Reading a minibinder's mutations against a DUF4410 domain protein

The target is a DUF4410 domain-containing protein from Niveibacterium umoris (the sequence may be just one domain of it), and the binder is a 71-residue minibinder made of a short N-terminal loop and three helices.

Target sequence: MLALASAACTMNPPPYATSFQNVQKIKKLQQPVKVGTFDLGSNELAKISLRANTMKPAQGSFADYVRGAAIAELQQGNKLATDGDNELIATVTENMLDSTGFETGHGRMAARFTLKRGSATSFNKTLTANVDWPSSFVGSIAIPNAVNAYPDLVEKLLGNLWSDPDFVNALK
Starting binder, the first baseline: SPDEGFEGPNLTPEEVQRAHEKTLELVRLMRELGYSDAQMRAALFKALEDGIFESMEAKANALRAELRRRQ

Predicted structure:
Amino acid sequence: MLALASAACTMNPPPYATSFQNVQKIKKLQQPVKVGTFDLGSNELAKISLRANTMKPAQGSFADYVRGAAIAELQQGNKLATDGDNELIATVTENMLDSTGFETGHGRMAARFTLKRGSATSFNKTLTANVDWPSSFVGSIAIPNAVNAYPDLVEKLLGNLWSDPDFVNALK
Amino acid sequence: SPDEGFEGPNLTPEEVQRAHEKTLELVRLMRELGYSDAQMRAALFKALEDGIFESMEAKANALRAELRRRQ
Repeated sequence: MLALASAACTMNPPPYATSFQNVQKIKKLQQPVKVGTFDLGSNELAKISLRANTMKPAQGSFADYVRGAAIAELQQGNKLATDGDNELIATVTENMLDSTGFETGHGRMAARFTLKRGSATSFNKTLTANVDWPSSFVGSIAIPNAVNAYPDLVEKLLGNLWSDPDFVNALK
Repeated sequence: SPDEGFEGPNLTPEEVQRAHEKTLELVRLMRELGYSDAQMRAALFKALEDGIFESMEAKANALRAELRRRQ
């Protein structure tokens, strides 16, 4: 069925590729981490408007995208636990790509990360990330550039987590 | 109003790149003159109504002349 909204496409961010820099940070952690539930703090974060277009993840939610990225990096850094005392959970509280600028795009993500050790909370902090990318008045340049910036935003958020001194200390 | 840029008609890849370059020049000139984002949006869409490339060139020349008058 040809939908009337075919001119307003739904787009997906590219698959996350693990970051060499983040994996190096993970290798320095002293204990492995089990990854629990990641969720969105509100329904408004479930999609990102990019001018006349919408970006949604290919499967699940944007929180699942971040969770998958975290798992992949922990696994590549040999710090992913399937069982154990340290459980990482997160709530994404900001999830924004601003493609309205005609010269530069701006992205921001925030998530509350909690590390549980048994029933106790050993780390609980809201972390943020910001990225910029070249944008355009021309939508056929601006919109793909915004979509393609999303993995960089996730990479930066996770990098801030893996190198956070309180997070690192919680795993000693 | 919606935060939309130019989607345009069926442009070739070369025309897309040229439109990008021309509009980026206009944005930079308007920003140097103190235009707000809303003013820049209005000016760019007005230029498109008059013709995509020739009106943008004329607008760029007018903006350059204004910048020179302020120096």

The site on the target has three parts: a stretch running from S135 to I143, the loop T100 to E103, and the loop residues R51 and A52. F137 and F102 give it a greasy, aromatic middle, while E103 and R51 add a negative and a positive charge at its edges. The binder lays its N-terminal loop and helices 1 and 2 over this. The structures here are models, and the direction of every binding change is a computed prediction that no measurement has confirmed.

The first mutant is E4D+F6Y, both in the binder's loop. E4 only brushes the target's R51 and A52. F6 lies against F137 and V138, and its backbone hydrogen-bonds to the backbone of F137 and G139. The binder's predicted grip is kept about as it was, so the baseline stands. D4 still grazes R51, and Y6 keeps every F6 contact, probably because tyrosine is also a flat aromatic.

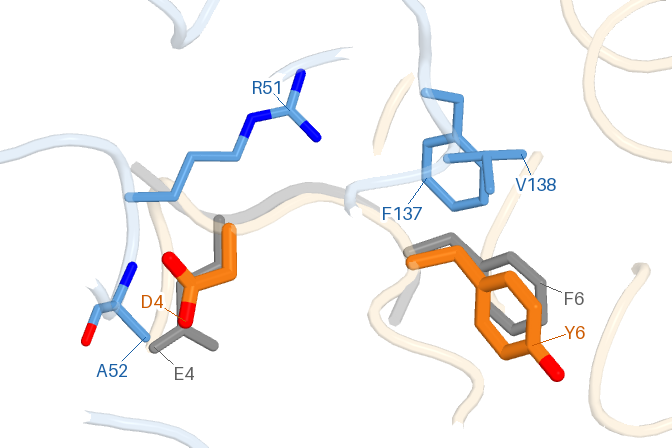
Close-up of F6Y and E4D, with the old side chains gray, the new ones orange and the target's R51, A52, F137 and V138 blue. These views use one predicted model apiece and draw its polar contacts as dashes; the description keeps to bonds found in a majority of the models.

Next comes E4K+E7P+M40Y+L44K. E7, in the loop, lightly touches G139 and I143; M40, on helix 2, lightly touches F102; L44, also on helix 2, sits on both F102 and F137. The predicted binding call is a large loss, and the baseline stays. The model can't place the mutant reliably, so there are no new contacts to read. One likely problem is L44K, which puts a charge where a greasy side chain met two aromatics.

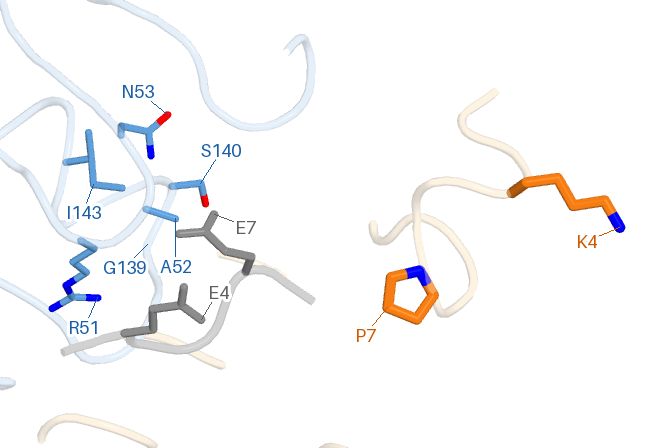
Close-up of E7P and E4K, laid onto the earlier design's pose, with the target's R51, A52, N53, G139, S140 and I143.

The next mutant is V16K+A19I+L48F+E54D. On helix 1, V16 sits on the target's I141 and A19 just reaches V138. L48, on helix 2, lies against F137, and E54, on helix 3, has no steady contact. Put into the baseline, this set is predicted to impair binding badly, and it is dropped. Its pose is too uncertain to interpret, but a charged lysine facing I141 is a plausible part of the trouble.

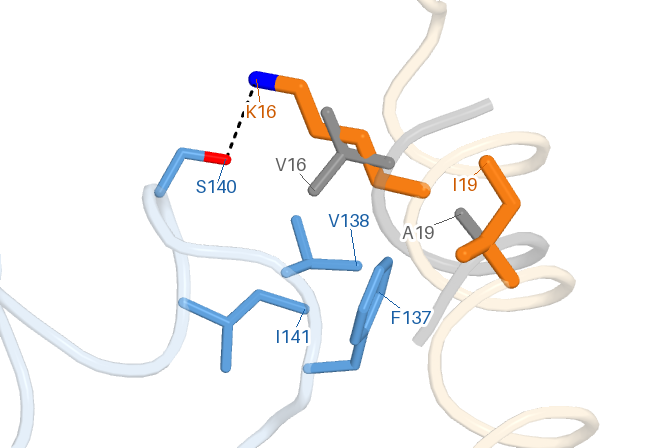
Close-up of V16K and A19I, with the target's F137, V138, S140 and I141.

Now D3L+E4K+F6P+R28K. D3, in the loop, rests on T100, and R28, on helix 1, forms a salt bridge with the target's E103. E4 and F6 are as described above. Predicted affinity decreases, and the baseline is unchanged. No dependable contacts come out of the model. E4K places a positive charge near the target's positive R51, which may hurt, though four mutations together can't be separated.

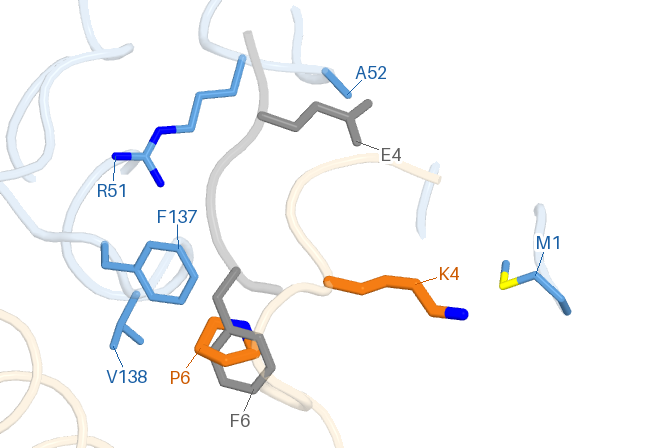
Close-up of F6P and E4K, with the target's M1, R51, A52, F137 and V138.

T23S+L44I is a gentler pair on paper. T23, on helix 1, packs against F137, and L44 covers F102 and F137. The predicted grip is nonetheless loosened, and the pair is not kept. The new pose isn't trustworthy, so the contacts don't explain the drop. Serine is smaller than threonine, and isoleucine is branched differently from leucine, but neither is isolated here.

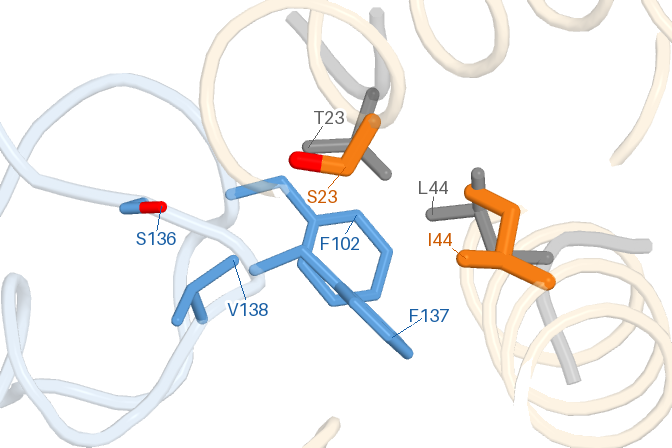
Close-up of T23S and L44I, with the target's F102, S136, F137 and V138.

R28Y+M40F pairs the E103 salt-bridge residue with the methionine that grazes F102. The call is a large predicted loss, and the baseline holds. Again the model gives no clear placement. Tyrosine is neutral, so the charge pairing with E103 can't survive, which is the likeliest contributor.

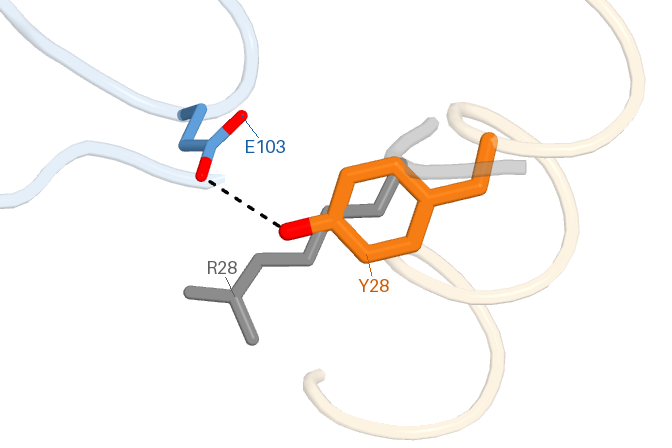
Close-up of R28Y, with the target's E103.

L44N+L48A changes two helix 2 leucines that both lie on F137, L44 also covering F102. Swapped into the baseline, the pair is predicted to impair binding severely, and it goes no further. There is no reliable pose, but asparagine is polar and alanine is small, so both probably give up greasy contact.

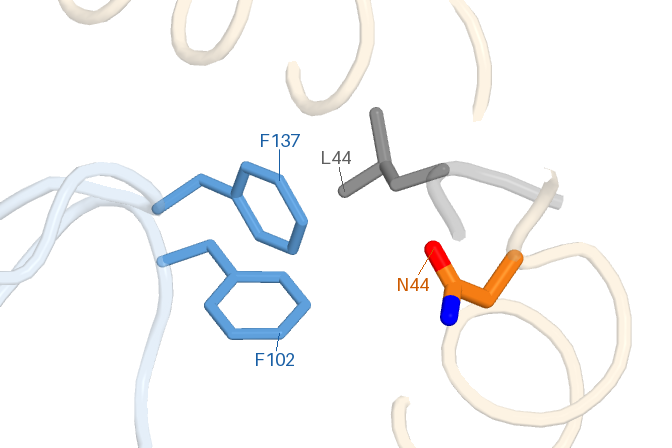
Close-up of L44N, laid onto the earlier design's pose, with the target's F102 and F137.

In A19L+L48M, A19 starts out barely reaching V138 and L48 starts out packed on F137. As a result of the two mutations, predicted affinity increases, and both are carried forward in a new baseline. L19 now packs properly on V138, while M48 keeps its hold on F137; F6 lets go of V138. The likely reason is leucine's larger greasy side chain at 19, though the pair was never split.

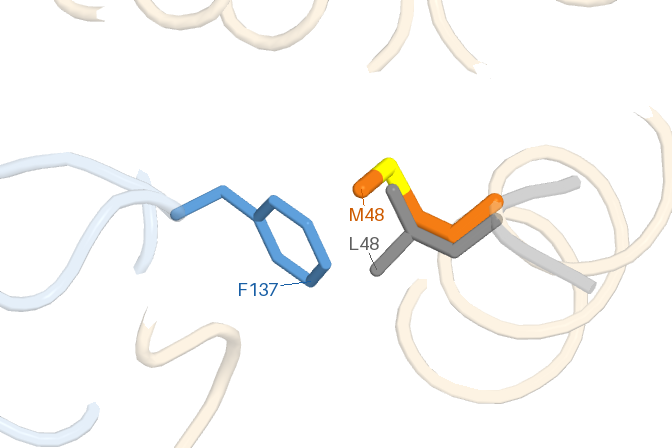
Close-up of L48M, with the target's F137.

In this baseline E4 is more engaged: it packs on R51, its backbone hydrogen-bonds to R51, and its side chain bonds to R51's backbone. The mutant E4Q+G5W+F6L+T23M changes it along with F6, T23 and G5, a glycine that skims R51, F102 and F137. The predicted grip is loosened a great deal, so the baseline remains. The model doesn't settle on a pose. Tryptophan is far bulkier than glycine and may simply not fit there.

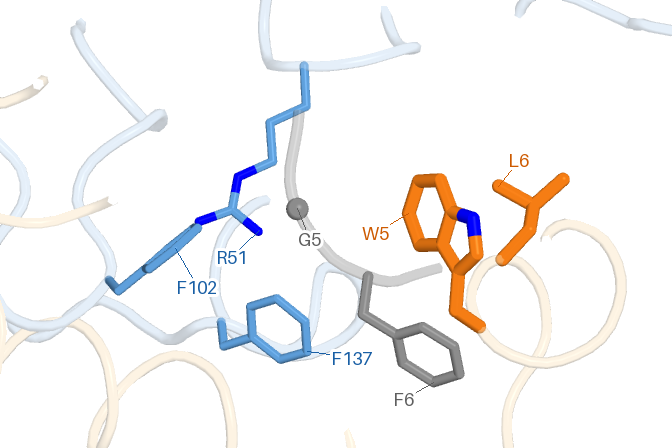
Close-up of F6L and G5W, laid onto the earlier design's pose, with the target's R51, F102 and F137.

E4D+F6Y returns, now on the new baseline, where E4 holds R51 and F6 holds F137 and G139. The predicted call is essentially no change, and the baseline stays. D4 keeps its backbone bond to R51 and its packing there, while its side chain now bonds to the backbone of A52. Y6 again matches F6, in keeping with its similar ring.

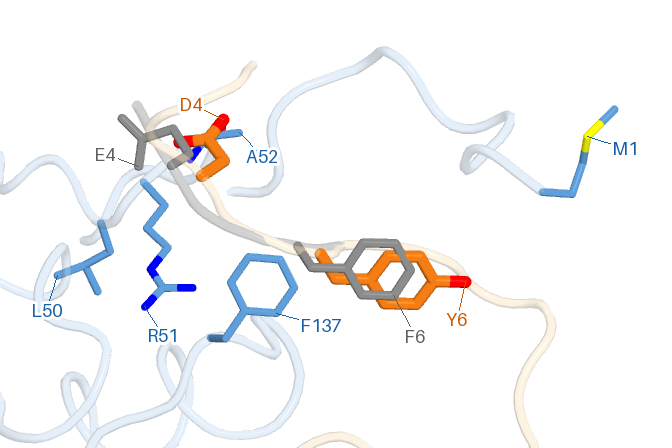
Close-up of F6Y and E4D, with the target's M1, L50, R51, A52 and F137.

E4Q+F6E+V27A+F45L touches the loop and both helices; V27, on helix 1, rests on F102, and F45, on helix 2, rests on F137. In the baseline, the set is predicted to impair binding strongly, and it is discarded. Q4, E6 and A27 all lose steady contact, while L45 stays on F137 and E7 picks up S140. Glutamate's charge is probably a poor match for F137.

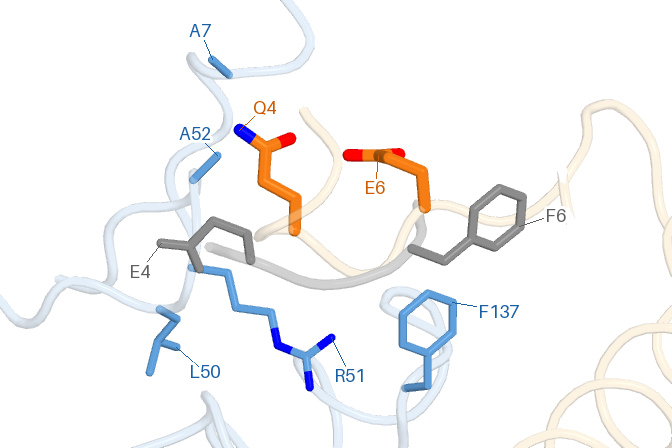
Close-up of F6E and E4Q, with the target's A7, L50, R51, A52 and F137.

E4Y+F6W puts large aromatics at both loop positions, replacing the R51 contacts of E4 and the F137 and G139 contacts of F6. Predicted affinity decreases sharply, and the baseline is kept. The whole binder shifts: Y4 lands on M11, S140, I143 and P144, with a backbone bond to N53, W6 touches nothing steadily, and L44 and F45 come off the aromatics. The added bulk may be what displaces the loop.

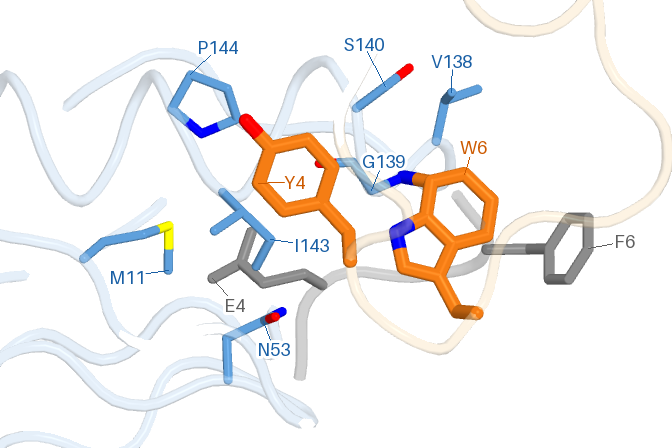
Close-up of E4Y and F6W, with the old binder laid onto the new pose, and the target's M11, N53, V138, G139, S140, I143 and P144.

F6A+Q17F+L19S+R28Y strips F6 from F137, L19 from V138 and R28 from its salt bridge with E103, and alters Q17, which grazes I141. The predicted grip is much looser, and the baseline stays. The pose can't be read, but alanine and serine offer far less greasy surface than the residues they replace.

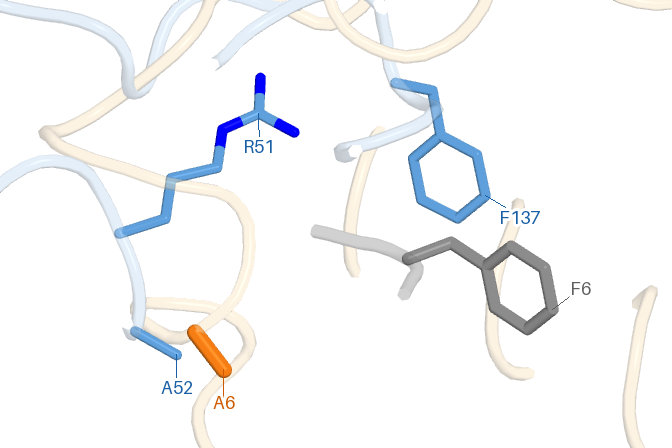
Close-up of F6A, laid onto the earlier design's pose, with the target's R51, A52 and F137.

E4D+F6Y+I52L+A62E adds two helix 3 mutations to the familiar loop pair. Neither I52 nor A62 has a steady target contact. The binding call is a predicted gain, and all four mutations join the baseline. Y6 keeps its contacts, D4 only skims R51 and F137, and L52 and E62 still touch nothing. Since the loop pair alone made no real difference on this same baseline, the helix 3 changes seem to matter, by a route the contacts don't show.

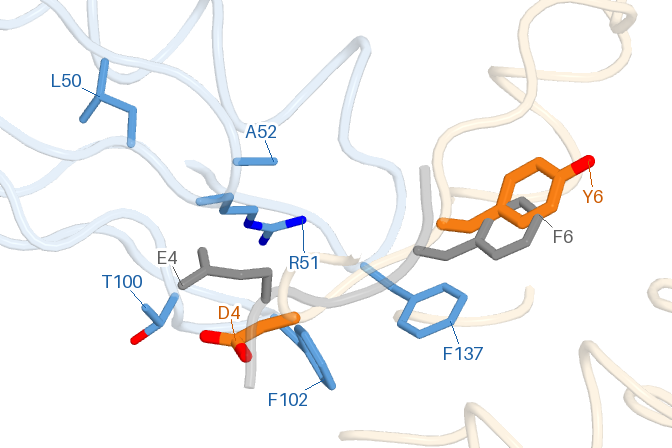
Close-up of F6Y and E4D, with the target's L50, R51, A52, T100, F102 and F137.

K22L+S55G involves a helix 1 lysine and a helix 3 serine, both without steady target contacts. Swapped into the baseline, the pair is predicted to boost binding, and both mutations are kept. L22 and G55 don't touch the target either, but E7 gains a salt bridge with R51 and M56 now packs on F137. Any effect must be indirect, and the contacts don't say which mutation brings it.

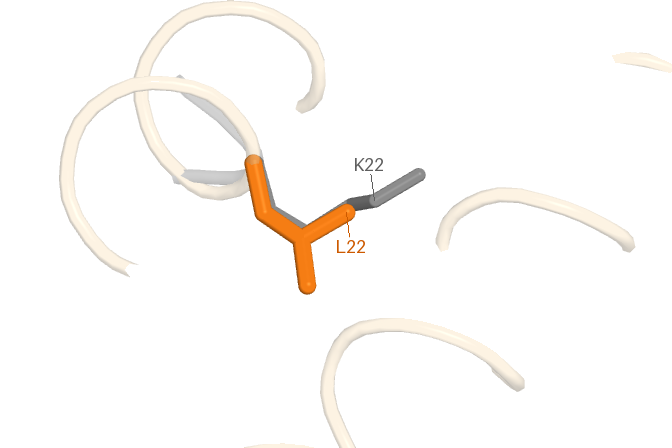
Close-up of K22L, with no target residue near enough to be drawn.

That last mutant is the best overall, and its predicted improvement over the start is large. It carries E4D, F6Y, A19L, K22L, L48M, I52L, S55G and A62E.

Final binder: SPDDGYEGPNLTPEEVQRLHELTLELVRLMRELGYSDAQMRAALFKAMEDGLFEGMEAKANELRAELRRRQ

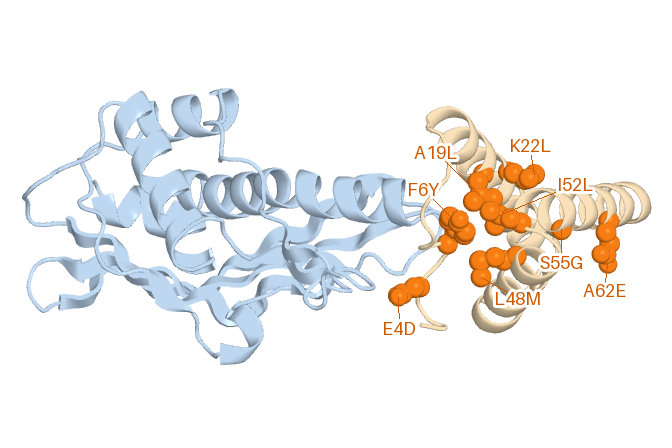
The whole final complex, with the target pale blue, the binder pale orange and the side chains that differ from the start shown as orange spheres.

What does this target want from a binder? The predictions favor a greasy patch over F137 and F102, built from L44, F45 and M48 on helix 2, with T23 and M56 adding to F137. At 44, lysine, asparagine and even isoleucine all appear only in losing sets. Position 6 favors a flat aromatic of phenylalanine or tyrosine size; proline, leucine, alanine, glutamate and tryptophan all come with losses. At 19, leucine reaches V138 well, and V16 suits I141.

Charge matters at the edges. R28 pairs with E103, and both tyrosine and lysine there sit in losing sets. Near R51, an acid at 4 is favored, with aspartate about as good as glutamate, and E7 can pair with R51 too; lysine, glutamine and tyrosine at 4 all go with losses. Avoid charge facing the aromatics, and be wary of bulk at G5. Most of these losses came from grouped mutations, so treat each single-residue lesson as likely, not proven. Finally, residues off the interface, on helix 3 and at 22, are worth exploring, even though the contacts don't reveal why they help.